Editing a minibinder against a winged helix-turn-helix regulator

The target was a winged helix-turn-helix transcriptional regulator from Leuconostoc holzapfelii.

Target sequence: MTEYSTLSDFIGVYMSSLKHMETMLSQPMRQFGISFEQWLIMASISHSEQPLTLTEIAAERDVTKGAVGRQLKPLLELKFITQTPDEKDRRRIFLTLTTEGQRVEAEISKRVKARSKQWIDAFGLEEARELLRGVHRFDDLIMQPALNGENIEKL

Starting binder sequence: MSEEKKEIYRASFVIFVITSSLYFYLEDNADDSEEGKEELKRTKKLMYRLMRYQKKLAKKLKKLEKQ

Co-folded model of the target and the binder:
Amino acid sequence: MTEYSTLSDFIGVYMSSLKHMETMLSQPMRQFGISFEQWLIMASISHSEQPLTLTEIAAERDVTKGAVGRQLKPLLELKFITQTPDEKDRRRIFLTLTTEGQRVEAEISKRVKARSKQWIDAFGLEEARELLRGVHRFDDLIMQPALNGENIEKL
Amino acid sequence: MSEEKKEIYRASFVIFVITSSLYFYLEDNADDSEEGKEELKRTKKLMYRLMRYQKKLAKKLKKLEKQ
């Protein structure tokens, strides 16, 4: 193990760790040419009882419409989703999965759920719950006040 | 960037992986109780929030790498 001697070395190791983790998370969808985030968008569309708009996806994910739009472009190019204007309000654009998109989403979902069961069985269900209770507490007491510009620095 | 902030960031990245795994586990295995439904909803919301946070930090780190 080499010693970290500069900020550049730290950033390099950190970004490598992120890449490895993203690669591991994305493994089930890698053969289909999409990312974990893109698969989550497809899953949201698949699970919705009504067609979703770009605005609704952005709101659900708490991100900008621009961020969602950038993720949608490859899905449109691969023909996994389609866009359809709302006939009653042409400013609304509905997103639906194509037949191939449905097949891809279902295959990825099957693999992700099997992997998640394996990982939770090994890690422990109650252990995961305990960890998330702590995460919720940290988010409520530290992160949300910091994002809202409140007294975080006094802590 | 303080060492405490670096450690918190590493923990949040690992926590994202665990959170997403728990969410997908619960999607198939949560009971129909109100507690189970609320847990699923809360875990999903946390997963999305962690994704947003991780992407923002990755962008900041890329900017620092270019300086």

Nothing was measured at the bench; all structures and effects on binding were computed predictions.

The first variant combined R10I, S20I and Y53I, and it came out ahead of the starting binder in the prediction. On the binder's first helix, I10 met target F10 where arginine had found no steady partner, and I20 rested against target L25, which serine had only grazed. I53, on the second helix, made no lasting contact. Added hydrophobic contact probably helped, although no single edit could be credited. This variant became the baseline, the design on which further edits were made.

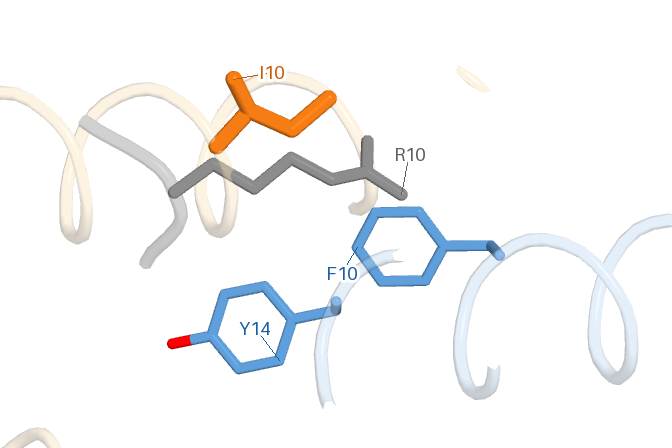
R10I beside target F10 and Y14, with the old side chain in gray, the new one in orange and target residues in blue. Each close-up shows one of several predicted models, with close polar atoms joined by dashes; the text goes by what most predictions agree on, which may be fewer bonds.

V14N, on the first helix, underperformed the baseline in silico. Neither side chain touched the target steadily, so the contacts did not explain the loss. Asparagine is more polar than valine and may have suited its surroundings less well. Valine was kept.

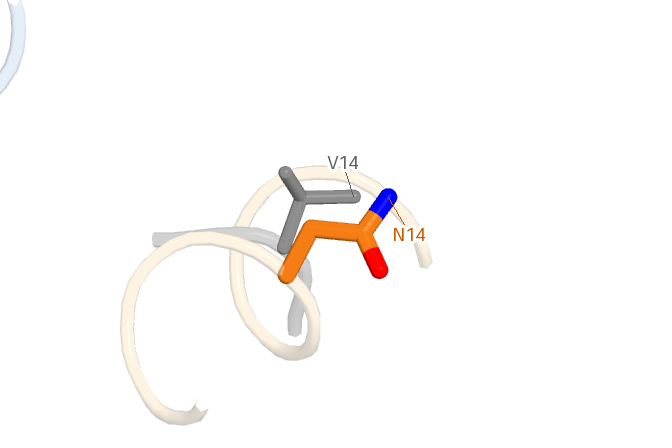
V14N, with no target residue close enough to be drawn.

With I20S, S21Y and Y48W, predicted binding was weaker. Serine at 20 gave up close contact with target L25, while tyrosine at 21 left target I120 for L25, R115, S116 and W119. On the second helix, tryptophan at 48 kept target R61 but traded E60 for L40. Binder I18 also lost target A128, suggesting that the added bulk disturbed the neighboring fit. The edits were dropped.

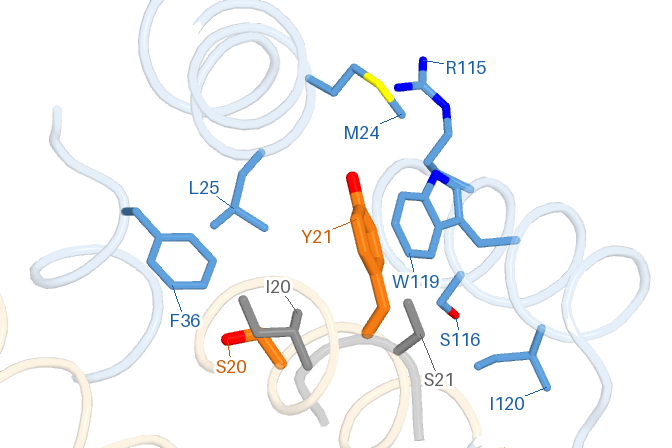
S21Y and I20S among target residues including L25, F36, S116 and W119.

Computed binding went up with E7I. Glutamate at this early position in the first helix had no steady partner, whereas isoleucine lay against target I11. Binder E3 and K6 also reached I11, and K6 met target M15. A nonpolar side chain here plausibly settled the end of the helix onto a hydrophobic patch. E7I joined the baseline.

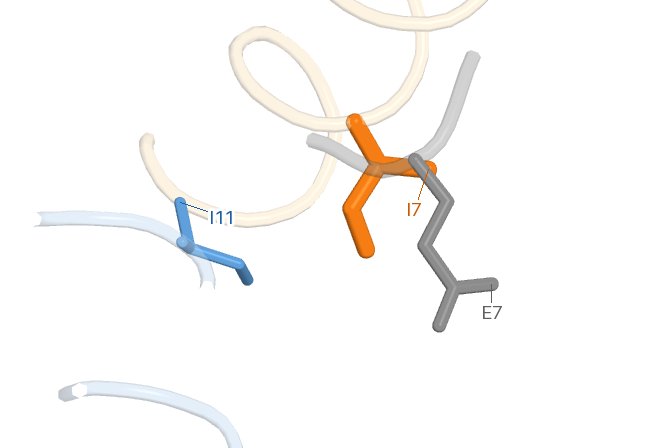
E7I beside target I11, with the old binder laid onto the new pose.

The variant carrying V17L, L22E and L26F was far inferior by the score. Leucine at 17 kept target M21 but lost W119, and position 26 still only brushed target R129. Glutamate at 22 stayed among target A128, R129 and L132 and added a hydrogen bond to the R129 backbone. That bond may not have repaid the cost of placing a charge in a largely nonpolar site. The baseline stood.

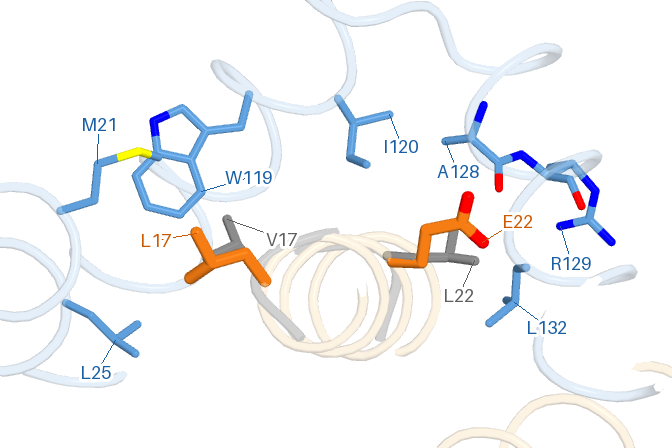
L22E and V17L with target M21, W119, A128, R129 and L132.

F13W, S21L and L46M together left predicted binding about the same. Tryptophan at 13 held target L18 and E22 but lost M21 and L25. Leucine at 21 added target W119, while methionine at 46 lost target L132 and kept V135 and H136. Gains and losses in nonpolar contact may have balanced, and none of the edits was retained.

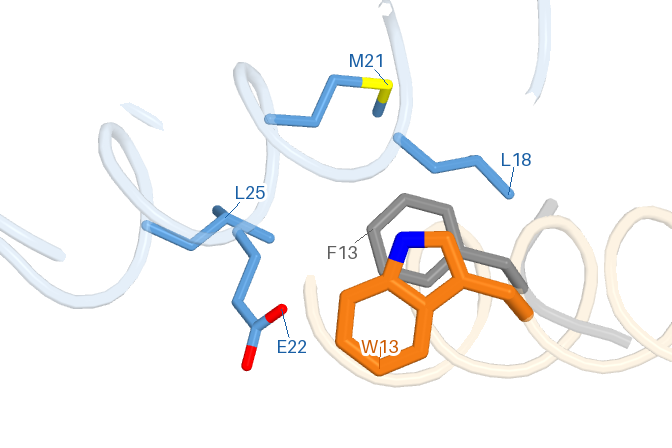
F13W beside target L18, M21, E22 and L25.

S21W, L61V and L64A came out far behind in the prediction. Like tyrosine before it, tryptophan at 21 left target I120 for L25, R115, S116 and W119. Near the end of the second helix, valine at 61 added target I11 and Y14, and alanine at 64 skimmed I11. The whole binder shifted, and its E3 and K6 lost I11. A large ring at 21 may have levered it out of place, though the other edits could have contributed. The variant was discarded.

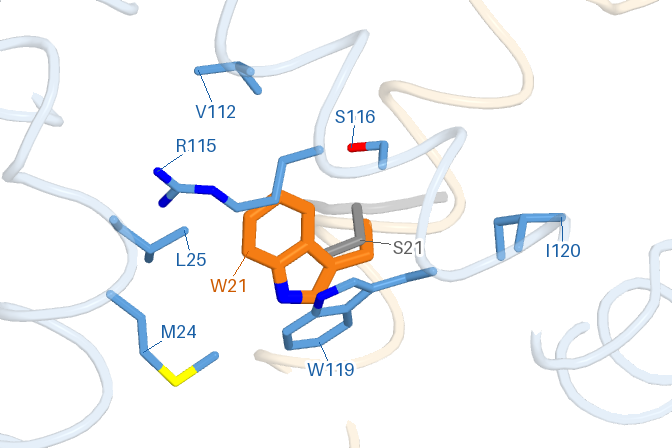
S21W among target residues including L25, R115, S116, W119 and I120.

The combination of E3I, F16L and N29K outperformed the baseline in silico. Glutamate at 3 had touched only target I11, but isoleucine also reached L7 and S8. Leucine at 16 gave up a marginal contact with target F36, position 29 remained without a partner, and binder F24 gained target L40. Wider coverage by I3 was one possible cause, but the edits were not separated. All three were carried forward.

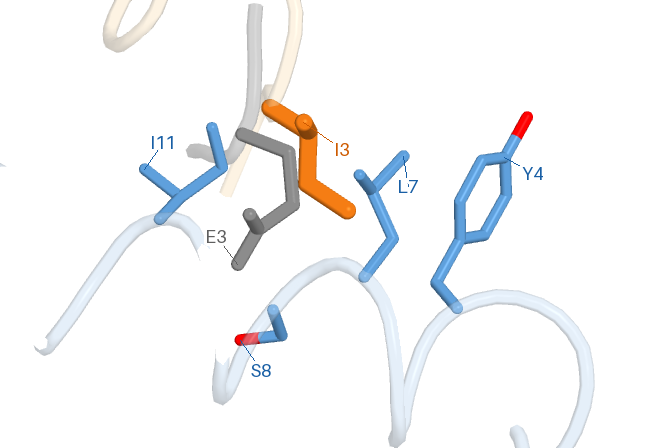
E3I beside target Y4, L7, S8 and I11.

M47E alone made predicted binding far weaker. Methionine on the second helix had nestled against target L40, which glutamate scarcely reached. Salt bridges from binder D28 to target K113 and from binder K44 to target E60 also disappeared. A carboxylate is costly to strip of water and offers little to a leucine, which likely explained much of the loss. Methionine stayed.

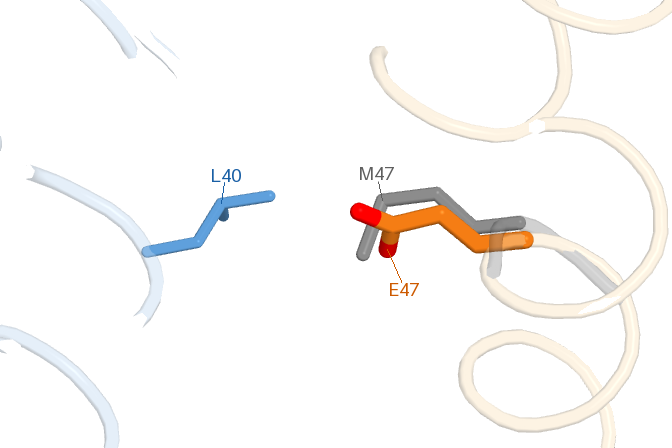
M47E beside target L40.

Computed binding went down with V14N, V17F and S21N. Asparagine at 14 now formed a hydrogen bond to target Y14, and asparagine at 21 formed one to target S116. Phenylalanine at 17 kept valine's partners, target M21 and W119. New hydrogen bonds need not help, since they replace bonds to water, and V14N had already been unfavorable alone. The baseline was unchanged.

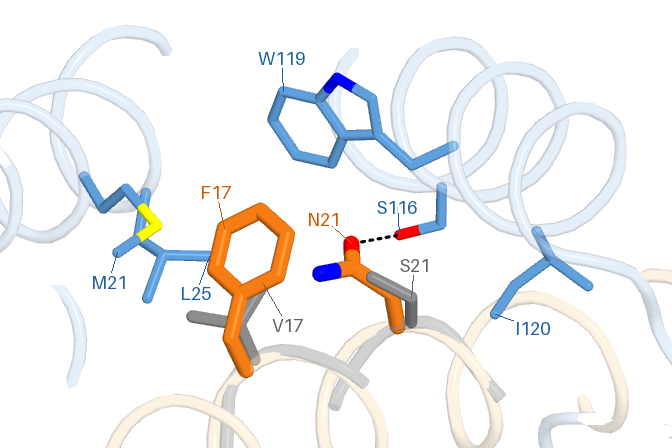
S21N and V17F with target M21, L25, S116, W119 and I120.

A variant with L22I, E39W and R52K underperformed by a wide margin in silico. Isoleucine at 22 lost target R129, and tryptophan at 39 replaced a salt bridge to that same arginine with contacts to target L132, R133 and H136. Lysine at 52 preserved the salt bridge to target D62 but lost V63. The binder also moved on the target, perhaps because its hold around R129 had loosened. These edits were set aside.

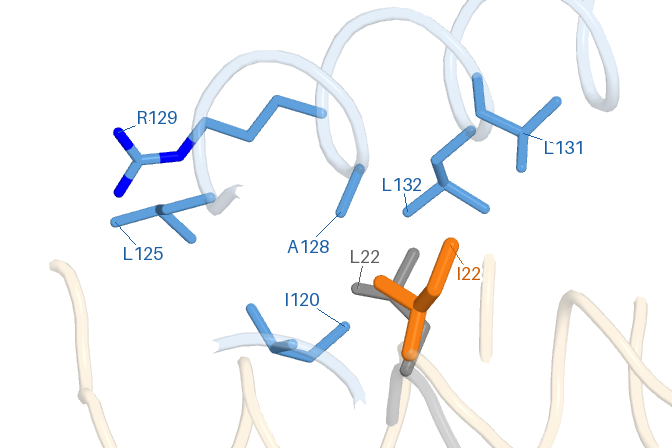
L22I among target residues including A128, R129 and L132.

S21L, L22Y and Y48E proved inferior by the score. Leucine at 21 again added target W119, while tyrosine at 22 exchanged target A128 for L125. Glutamate at 48 made a salt bridge to target R61, replacing a ring that had lain across target E60 and R61. Because S21L had appeared in a neutral variant, the edits at 22 and 48 were the likelier causes. None was kept.

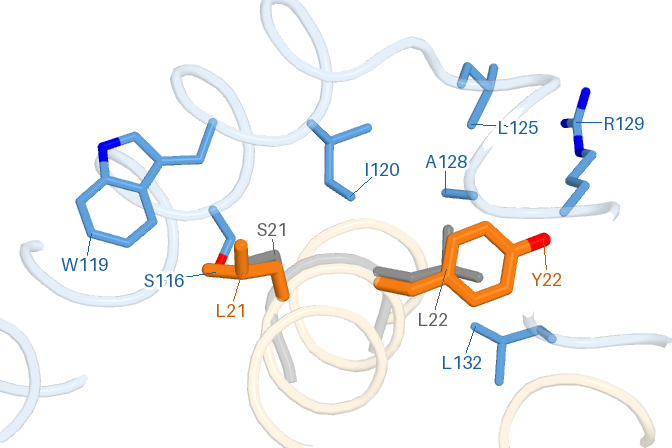
L22Y and S21L with target residues including W119, L125, A128 and R129.

With F13K, Y25F and L46F, the design came out behind in the prediction. Lysine at 13 gained a salt bridge to target E22 but lost M21, and phenylalanine at 46 lost target L132. At 25, removing the hydroxyl left contacts with target K117, I120 and L125 intact. Lost hydrophobic contact may have outweighed the new charge pair. The baseline remained in place.

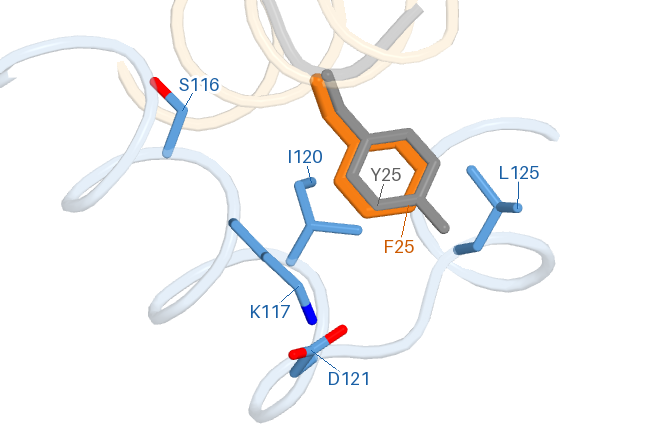
Y25F beside target S116, K117, I120, D121 and L125.

R42S made no appreciable difference to computed binding. Arginine on the second helix had only glanced off target H136, whereas serine formed a hydrogen bond with it. Competition from water may have left that bond with little net value, and the edit was not adopted.

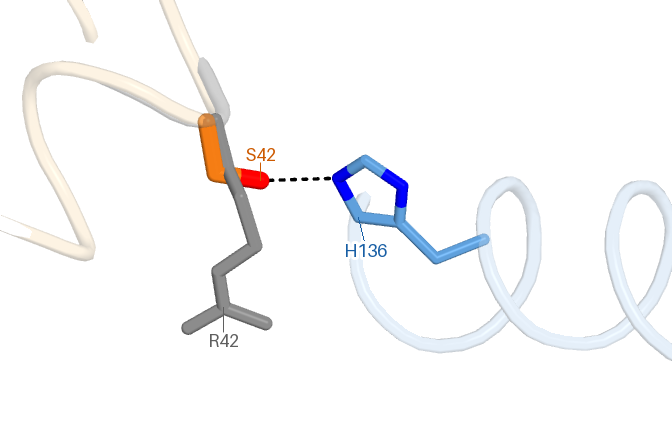
R42S beside target H136.

I3E, E4I and R49K came out about level with the baseline in the prediction. Restoring glutamate at 3 lost target L7 and S8, isoleucine at 4 found no steady partner, and lysine at 49 maintained the salt bridge to target D139. This cast doubt on I3 as the sole source of the earlier gain, unless the accompanying edits compensated. The baseline was retained.

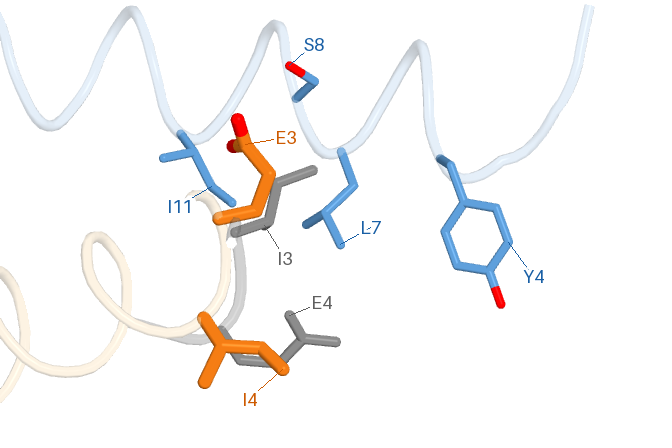
I3E and E4I with target Y4, L7, S8 and I11.

Predicted binding was weaker after I7Q, I10V and R49D. Glutamine at 7 still touched target I11, but the shorter valine at 10 no longer did, although it kept target Y14, M15 and L18. Aspartate at 49 lost the salt bridge to target D139 and sat near the like charge of target D62. Both reduced nonpolar contact and repulsion were plausible causes, and the edits were dropped.

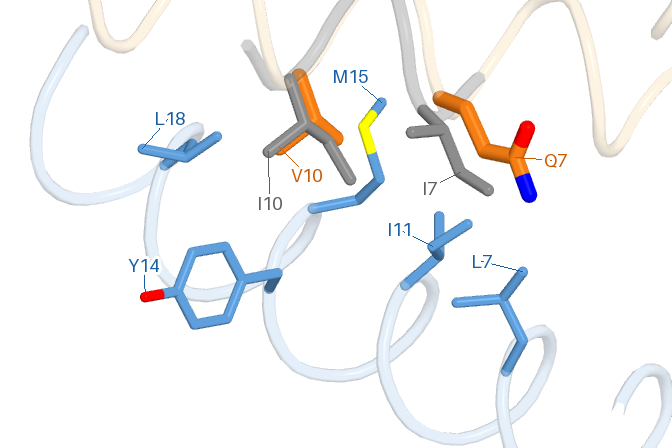
I10V and I7Q with target L7, I11, Y14, M15 and L18.

The variant with V17F, E27L and R49K roughly tied the baseline by the score. Phenylalanine at 17 kept target M21 and W119, and lysine at 49 again paired with target D139. Leucine at 27 traded a hydrogen bond to target H47 for contact with K113, which lost its salt bridge to binder D28. These exchanges appeared to have little net effect, and none was carried forward.

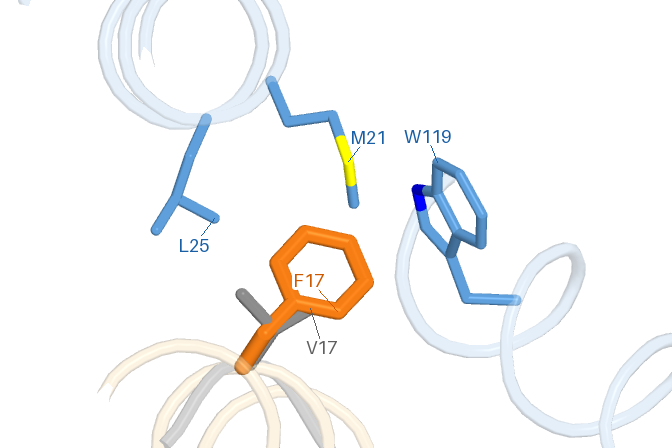
V17F beside target M21, L25 and W119.

V17F on its own left computed binding essentially unchanged. The ring added target L25 to valine's contacts with M21 and W119, while binder S21 exchanged target S116 for W119 and binder D28 lost its salt bridge. The site apparently had room for an aromatic side chain without rewarding it, so valine stayed.

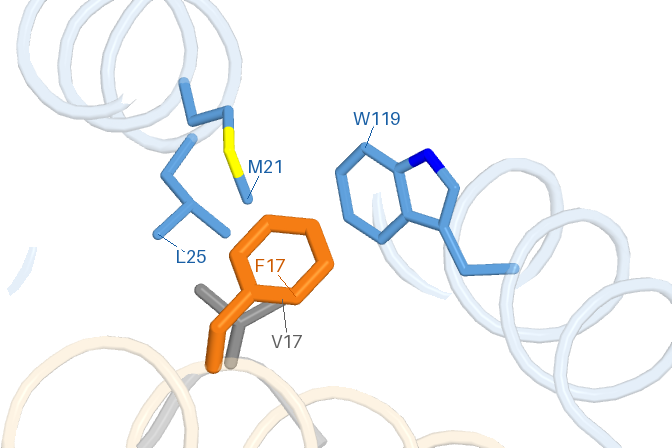
V17F as a single edit, with target M21, L25 and W119.

The best design overall was the eighth variant, which carried E3I, E7I, R10I, F16L, S20I, N29K and Y53I. Its predicted binding was far stronger than that of the starting binder, and its interface was modelled with confidence.

Final binder sequence: MSIEKKIIYIASFVILVITISLYFYLEDKADDSEEGKEELKRTKKLMYRLMRIQKKLAKKLKKLEKQ

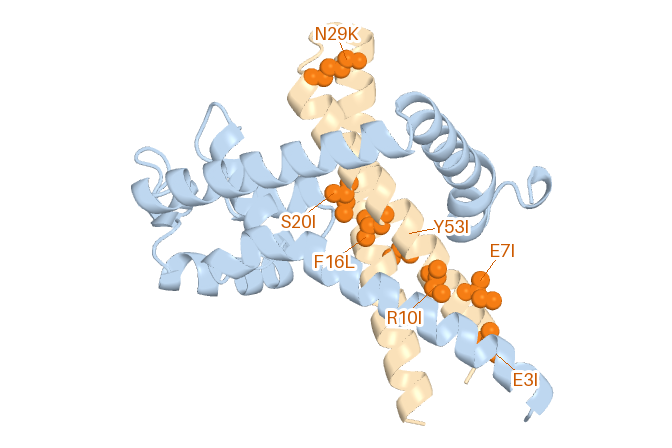
The final complex, with the target in pale blue, the binder in pale orange and side chains that differ from the start as orange spheres.

The predictions favored a long hydrophobic face on the binder's first helix, extended toward target I11, Y14, M15 and L18 by isoleucines at 7 and 10. Only E7I was shown to help by itself. Farther along, they favored an aromatic residue at 13, valine over asparagine at 14, and either valine or phenylalanine at 17. Serine suited position 21, with leucine apparently tolerated, and leucine suited position 22, against target A128, R129 and L132. Binder I18 and F24 also sat in hydrophobic sites but were never varied.

On the second helix, the clearest preference was for methionine over glutamate at 47, against target L40. The favored design also kept leucine at 46, tyrosine at 48 and complementary charges: glutamate at 39 for target R129, arginine at 52 for target D62, and arginine at 49 for target D139, where lysine seemed to serve equally well. On evidence mostly from combined edits, the predictions argued against large rings at 21, replacing the leucine at 22, an acidic residue at 49, and giving up a snug nonpolar contact for a new hydrogen bond or salt bridge.